Mutating an antibody Fv against the regulatory protein SphR

The target is SphR, the alkaline phosphatase synthesis transcriptional regulatory protein from the Terrabacteria group, and the sequence used may be just one of its domains. The site is a mostly helical surface with an adjoining loop, mixing charged and aromatic side chains.

Target sequence: MAIRDGKTVDLTAKEYDLIELLMRNPRRVYSRENLMNVVWGYAYAGDYRTVDVHIRRLREKLEKNPAEPEYIMTKWGVGYYFKG

Starting Fv: VH: QVQLQQSGPELVRPGASVKISCKASGYTSDLPGVNWVKQRPGQGLEWIGWIDTEIGNPKYNEKFKGKATLTVDKSSSTAFMQLSSLTSEDSAVYFCATVDDSGNNYWGQGTTVTVSS VL: DIVMTQAAFSNPVTLGTSASISCRSSKSLVYSDGNNALYWYLQRPGQSPQLLIYRASNRYSGVPDRFSGSGSGTDFALRISRVEAEDVGVYYCGQALEDTDTFGTGTKLELK

Co-folded model of the target and the binder:
């Protein structure tokens, strides 16, 4: 469970692990492939779009405006990072 | 044991709508999303679309936009697909499928839709 | 759209021998890490499809080691050593590179 703007926000286990990784390493850009391998593991049978889905979920839950994120950022062509 | 249980077969008239369900049971974590796949008799697989079971955001194969509508009821762990304006081309078996957060792959048993005039 | 091409039938095989099924994509399926967004499924008669191989060469949990996947880019193959009667069915390749999934048309494995 996480708190944003004084509200409690429910995160799934993978959502939590993903945002924790990004926040612990601010401004470090992670590729989708790197994020999937670190958070889900190298033997995960899903596809790398799983990362994009979880980033969207995190933005919906944690950003004031998910379409214009302030913290959970995309570096186009490279990956995702936490602005910090 | 995780299982995807689909609703029973449907016999419907042209021009009607039908709503197929896919209920997930036997798991302790949320499923990330549900895929829907069409298979006409004697033919191959066509991907219809996918829906995020947490936030309810669907993505569609362009061919099925306007034909299929994907929704979820998170409280009952059930995904739905509604098919509208049915024609004989919609007669098929429809599957739901998912990959959970541990990487386990599940397919429902299929729902046969028969559109007869 | 990414078109996935398969022959409709494999060459008929004798039990205990090898079979190979080809799949070709209209676009490279390579991710930036070198893995390929290519998946193999088996559909036995009257059953739902089941995953065999993920990301071109990785066997899914519980799949016998007589199944192996190979290839990269646009050309892929599924090899079945020591074919058994339970291997009869239609084999589909599928791609998950972009937002829209597509399947090949399926290759039916037949016994002599």

Nothing here comes from the lab: the structures are predicted, and each outcome is a computed assessment of the interface. Binder residues are marked HC (heavy chain) or LC (light chain), and unmarked residues belong to the target. Numbering runs sequentially along each chain and follows no antibody scheme. Each trial mutates the best design so far, called the parent sequence, and is compared with it.

At the start, HC CDR2 lies against the helix bearing Val53, Arg57 and Lys61, while HC CDR3 reaches Lys14 and Tyr44. The light chain covers Glu33 and the stretch from Tyr42 to Arg49.

Trial 1. LC Val30Leu/Ala96Asn changes a CDR1 valine with no steady target contact and a CDR3 alanine that rests against Asp47. The variant ranks about level, and the parent sequence stays. LC Leu30 makes no lasting contact either. LC Asn96 hydrogen-bonds to Asp47, but the backbone bond from LC Asp99 to Arg49 disappears, which may cancel any benefit.

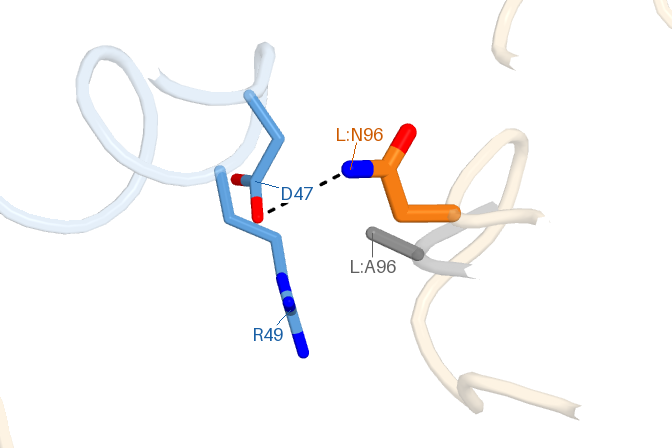
LC Ala96Asn beside Asp47 and Arg49, with the old side chain gray, the new one orange and target residues blue. Throughout, dashed lines are the polar contacts of just the one model drawn; the text counts only contacts that most of the models share.

Trial 2. HC Asp101Asn takes the charge off a CDR3 residue that lies against Lys14. The modelled interaction gets stronger, and the mutation is carried forward. The asparagine still meets Lys14 and also packs against Trp40 and hydrogen-bonds to it. HC Pro32 gains contact with His54, while LC Asp99 loses its bond to Arg49. The aspartate had no salt bridge with Lys14 to give up, and a neutral amide is probably easier to bury beside an aromatic ring.

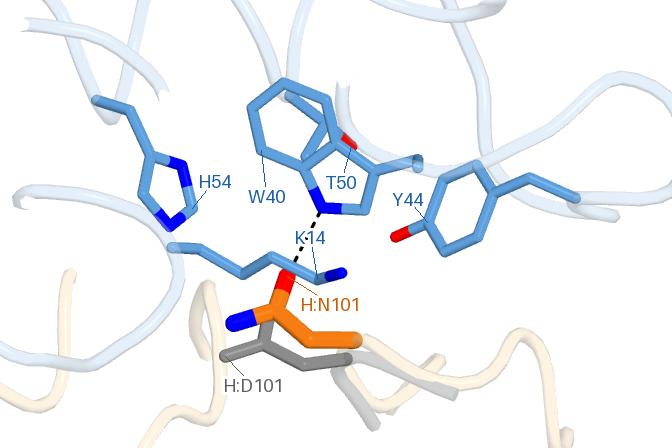
HC Asp101Asn with Lys14, Trp40, Tyr44, Thr50 and His54.

Trial 3. HC Ile55Leu reshapes a CDR2 side chain that leans on Arg56 and Arg57. The ranking hardly moves, so the parent sequence is retained. Leucine keeps those contacts and extends to Glu60, while HC Asn57 loses a hydrogen bond to Arg56. Either isomer seems able to cover the aliphatic stems of these charged residues.

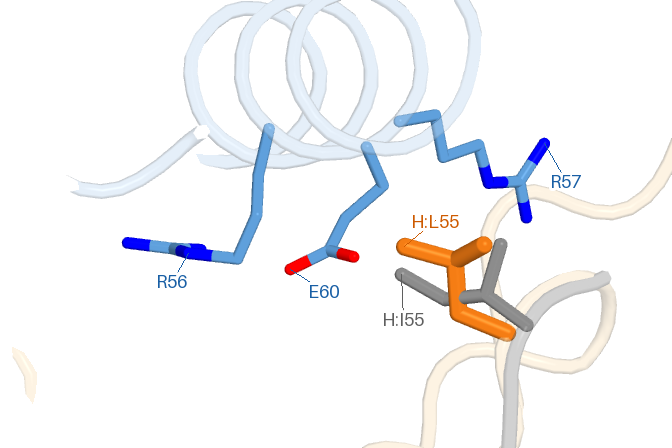
HC Ile55Leu against Arg56, Arg57 and Glu60.

Trial 4. HC Gly33Tyr/Ile55Leu is combined with LC Asp101Thr. The CDR1 glycine only grazes Arg57, the isoleucine leans on Arg56 and Arg57, and the LC CDR3 aspartate forms a salt bridge with Arg49. This variant outperforms the parent sequence in silico and replaces it.

HC Tyr33 hydrogen-bonds to Asp47 and lies against Arg49, LC Thr101 hydrogen-bonds to Arg49, and HC Leu55 again reaches Glu60. Elsewhere, HC Trp50 meets Arg49, HC Thr53 bonds to Arg57 and HC Asn105 to the Ala45 backbone, while HC Asn57 loses its hold on Arg56. Since the leucine alone was neutral, the gain plausibly comes from enclosing Asp47 and Arg49 more fully, though neither of the other mutations is tested alone.

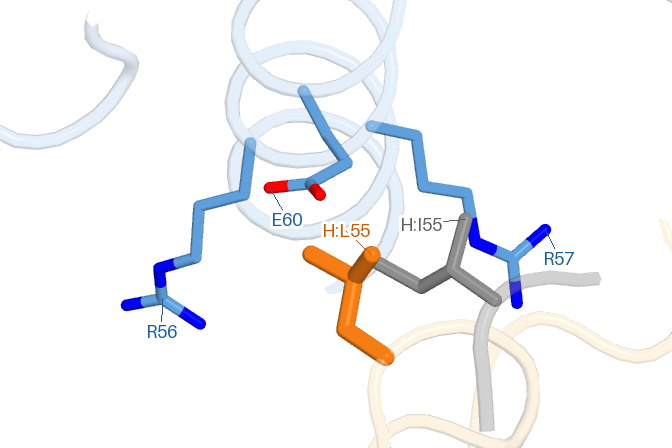
HC Ile55Leu with Arg56, Arg57 and Glu60 nearby.

Trial 5. LC Tyr31Phe/Asn35Ser/Arg55Leu alters a tyrosine that rests on Glu33 and Tyr48, an asparagine that brushes Tyr48, and a CDR2 arginine that contacts Met36 and bonds to the backbone of Tyr42, Tyr44 and Gly46. The result ranks lower and is dropped. LC Phe31 keeps the ring's contacts, but LC Ser35 only skims Glu33 and LC Leu55 only skims Met36. Losing the arginine is the likeliest cause, since leucine cannot donate hydrogen bonds to the loop's backbone.

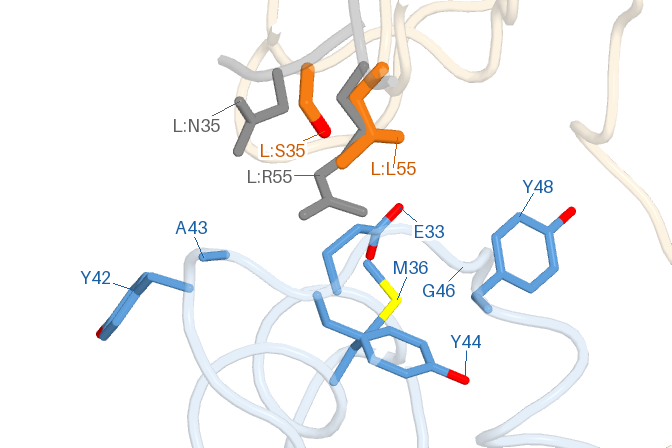
LC Arg55Leu and LC Asn35Ser near Glu33, Met36, Tyr42, Tyr44, Gly46 and Tyr48.

Trial 6. In LC Tyr54Leu/Leu97Ser, the framework tyrosine being replaced covers Ala43, Tyr44 and Ala45 and bonds to the Ala43 backbone, while the CDR3 leucine hardly reaches Arg32. The pair is expected to hurt and is not kept. LC Leu54 touches only Ala43, and LC Ser97 remains marginal. HC Asn101 gains a bond to His54 but stops packing against Trp40, and HC Asn105 loses its bond to Ala45. A broad ring probably covers this alanine-rich loop better than leucine can.

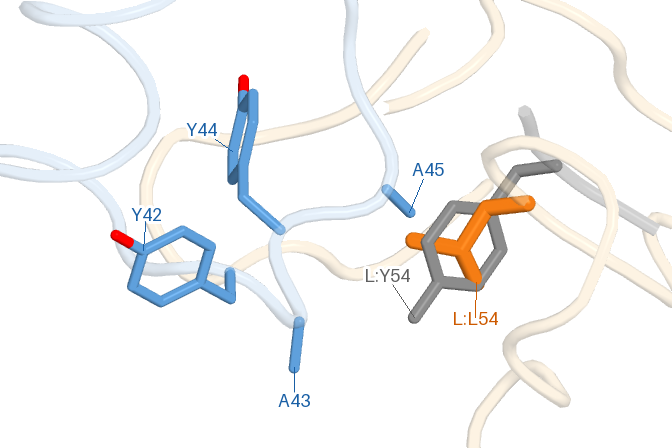
LC Tyr54Leu along Tyr42, Ala43, Tyr44 and Ala45.

Trial 7. LC Asn35Tyr enlarges the CDR1 residue that brushes Tyr48. The score is essentially unchanged, as is the parent sequence. The new ring lies against Glu33, Met36 and Tyr48, but LC Arg55 loses its bond to the Gly46 backbone. There appears to be room for bulk here, with no net reward.

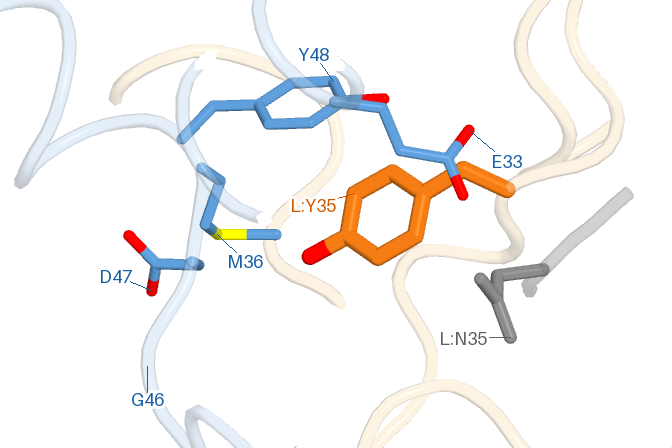
LC Asn35Tyr among Glu33, Met36, Gly46, Asp47 and Tyr48.

Trial 8. HC Pro32Gln is paired with LC Tyr31Trp/Tyr39Ile, all in CDR1 loops. The proline sits on Thr50 and His54, with its backbone bonded to Arg57. LC Tyr31 rests on Glu33 and Tyr48, and LC Tyr39 touches Asp47 and bonds to the Gly46 backbone. The modelled interaction gets weaker, and the variant is set aside.

HC Gln32 keeps the backbone bond and hydrogen-bonds to His54, but loses the proline's packing. LC Trp31 adds Met36, while LC Ile39 has no stable contact. HC Leu31 also loses its backbone bond to Arg57, and HC Val99 comes away from Tyr44 and Gly46. The proline may hold its loop in a useful shape, but the three effects cannot be separated.

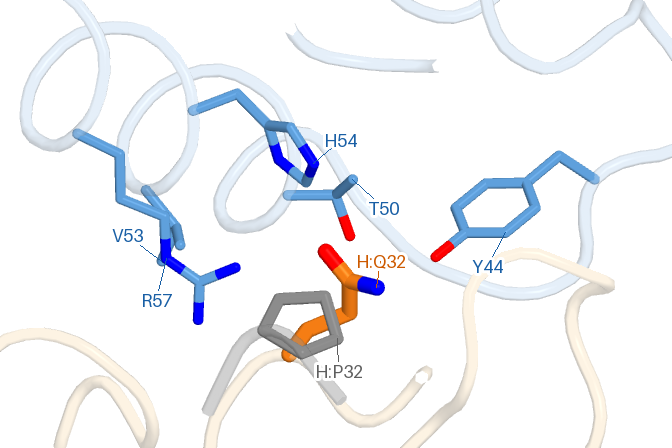
HC Pro32Gln near Tyr44, Thr50, Val53, His54 and Arg57.

Trial 9. LC Tyr39His/Ala96Ser changes two residues that touch Asp47, the tyrosine also bonding to the Gly46 backbone. The variant is superior by the score and becomes the parent sequence. LC His39 only grazes Asp47, LC Ser96 hydrogen-bonds to it, and LC Glu98 and LC Thr100 gain backbone bonds to Arg49.

The smaller ring and short hydroxyl side chain may together let LC CDR3 settle against Arg49. A bond to Asp47 is probably not the whole explanation, as LC Asn96 made one in trial 1 without a gain. The tyrosine's contacts prove dispensable here, which weakens them as an explanation for trial 8.

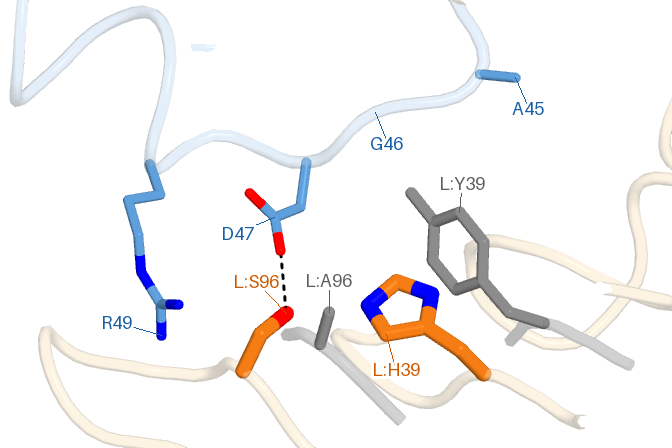
LC Tyr39His/Ala96Ser beside Ala45, Gly46, Asp47 and Arg49.

Trial 10. HC Asp52Glu comes with LC Asn35Leu/Glu98Ser. The CDR2 aspartate packs against Arg57 and salt-bridges to it. In this parent sequence the asparagine hydrogen-bonds to Glu33 and Tyr48, and the glutamate's backbone bonds to Arg49. The variant ranks far lower and is discarded. HC Glu52 keeps the salt bridge but packs against Val53 instead, LC Leu35 touches Tyr48 without hydrogen bonds, and LC Ser98 keeps the backbone bond. The longer acid and the lost polar contacts may both cost something, but the contacts do not fully explain so large a drop.

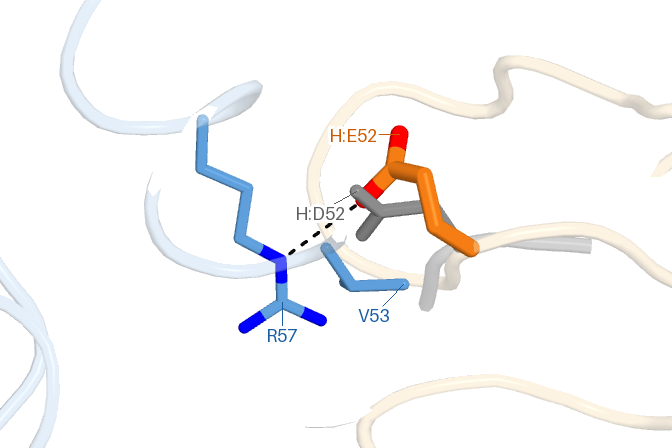
HC Asp52Glu next to Val53 and Arg57.

Trial 11. HC Tyr33Phe/Asp100His is made with LC Asp99Asn. The tyrosine bonds to Asp47 and lies against Arg49, HC Asp100 makes a backbone bond to Tyr44, and LC Asp99 is at the fringe of Arg49. The combination underperforms badly in silico and is rejected. The model cannot place this Fv reliably, so no new contacts can be read. Phenylalanine lacks the hydroxyl for Asp47, and two acids vanish from a binder facing several basic residues. Either change could contribute.

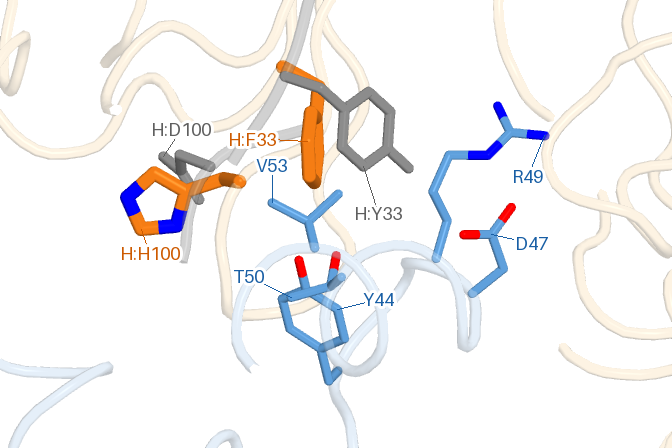
HC Tyr33Phe/Asp100His, laid onto the earlier design's pose, with Tyr44, Asp47, Arg49, Thr50 and Val53.

Trial 12. HC Asn101Trp puts a large ring in place of the amide that contacts Lys14 and bonds to Trp40. The modelled interaction becomes much weaker, so the asparagine stays. Tryptophan keeps only Lys14. HC Val99 and HC Asp100 lose Tyr44 and HC Pro32 loses His54, which new contacts with Ala45, Asp47 and Tyr48 do not offset. The ring seems too large for this spot and probably displaces HC CDR3.

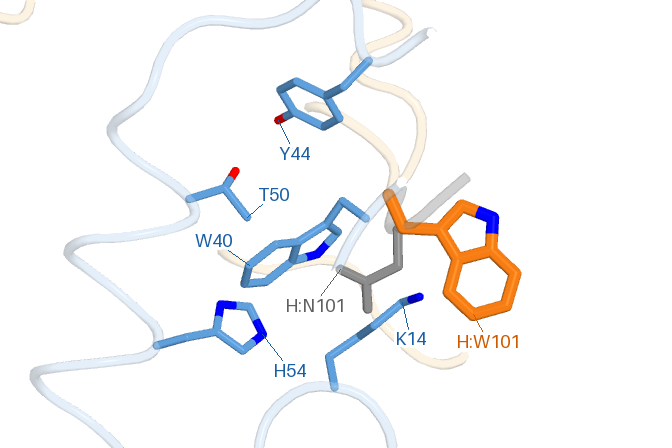
HC Asn101Trp with Lys14, Trp40, Tyr44, Thr50 and His54.

Trial 13. HC Asn57Arg and LC Ser96Tyr replace a CDR2 residue at the edge of Arg56 and the serine bonded to Asp47. The variant is inferior by the score and is not adopted. HC Arg57 salt-bridges to Glu60 but also presses against the like-charged Arg56. LC Tyr96 contacts Asp47 and Arg49 without the serine's hydrogen bond. HC Asn35 gains a bond to Arg49, while LC Glu98 loses its own and LC CDR1 loosens on Tyr48. Charge repulsion and crowding are both plausible causes.

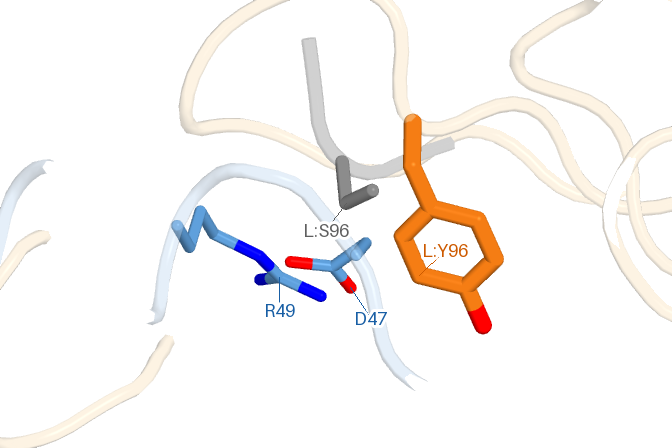
LC Ser96Tyr beside Asp47 and Arg49.

Trial 14. HC Leu55Ile/Asn101Asp restores two starting residues, and LC Leu97Tyr accompanies them. HC Leu55 rests on Arg57 and Glu60, HC Asn101 meets Lys14 and Trp40, and LC Leu97 has no steady contact. The set is expected to hurt, and the parent sequence stands. The contacts offer no explanation, since they are unchanged at all three positions, even the bond to Trp40. Trials 2 and 3 point to the returning charge at HC 101, though an indirect effect of LC Tyr97 remains possible.

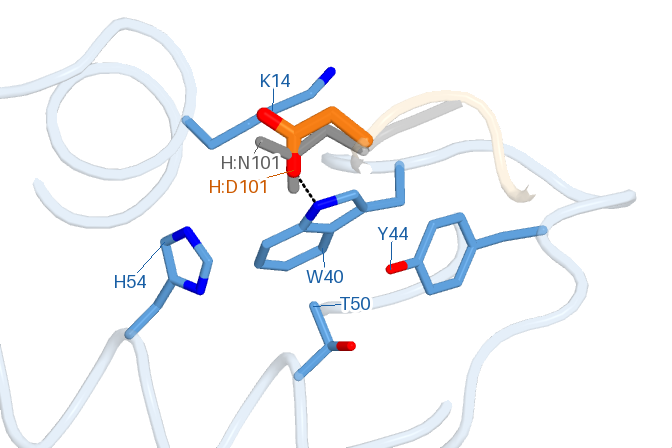
HC Asn101Asp with Lys14, Trp40, Tyr44, Thr50 and His54.

Trial 15. HC Asp52Asn/Asn101Gly joins LC Asp33Thr. HC Asp52 salt-bridges to Arg57, and HC Asn101 contacts Lys14 and Trp40. LC Asp33, in CDR1, bonds to Tyr48 while lying close to the like-charged Glu33. The variant ranks much lower and is dropped. Its predicted placement is too uncertain to show contacts. Losing both the charge pair and the side chain that meets Trp40 may outweigh any relief of repulsion at Glu33, but no single mutation can be blamed.

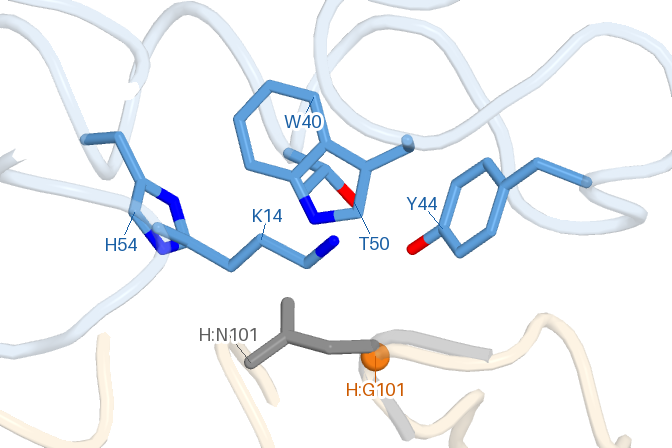
HC Asn101Gly with Lys14, Trp40, Tyr44, Thr50 and His54.

The best design overall is the one from trial 9, carrying HC Gly33Tyr/Ile55Leu/Asp101Asn and LC Tyr39His/Ala96Ser/Asp101Thr. It ranks far higher than the start, and its interface is predicted with confidence.

Final Fv: VH: QVQLQQSGPELVRPGASVKISCKASGYTSDLPYVNWVKQRPGQGLEWIGWIDTELGNPKYNEKFKGKATLTVDKSSSTAFMQLSSLTSEDSAVYFCATVDNSGNNYWGQGTTVTVSS VL: DIVMTQAAFSNPVTLGTSASISCRSSKSLVYSDGNNALHWYLQRPGQSPQLLIYRASNRYSGVPDRFSGSGSGTDFALRISRVEAEDVGVYYCGQSLEDTTTFGTGTKLELK

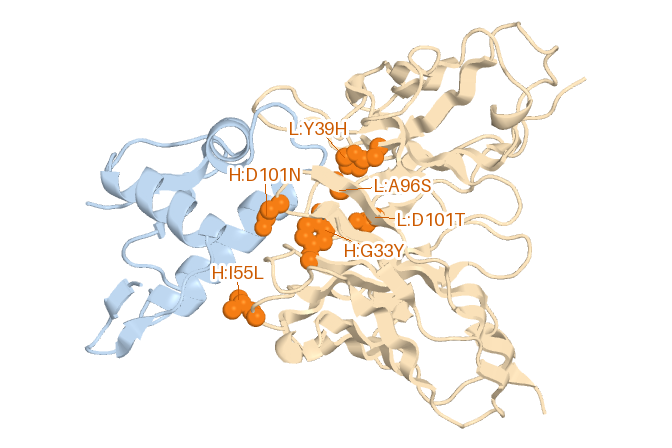
The final complex, with the target pale blue, the binder pale orange and side chains that differ from the start as orange spheres.

The predictions favor a binder that encloses Asp47 and Arg49, with tyrosine at HC 33, tryptophan at HC 50 and small hydroxyl side chains at LC 96 and LC 101, alongside histidine at LC 39. Beside Lys14 and Trp40 they favor a compact, neutral amide at HC 101, the clearest single-residue preference. Along the helix, the preferred design keeps HC Pro32, pairs HC Asp52 with Arg57 and HC Glu54 with Lys61, and accepts leucine or isoleucine at HC 55. The loop from Ala43 to Gly46 appears to want aromatic cover from LC Tyr54 and backbone hydrogen bonds from LC Arg55.

The predictions argue against tryptophan or aspartate at HC 101. Less firmly, because these mutations came in groups, they disfavor leucine at LC 54 or LC 55, a large ring at LC 96, a positive charge beside Arg56, changes to HC Asp52 and removal of the HC Tyr33 hydroxyl. Added contact is not enough in itself: a mutation is expected to help only if the neighbouring loops keep most of their hold on the target.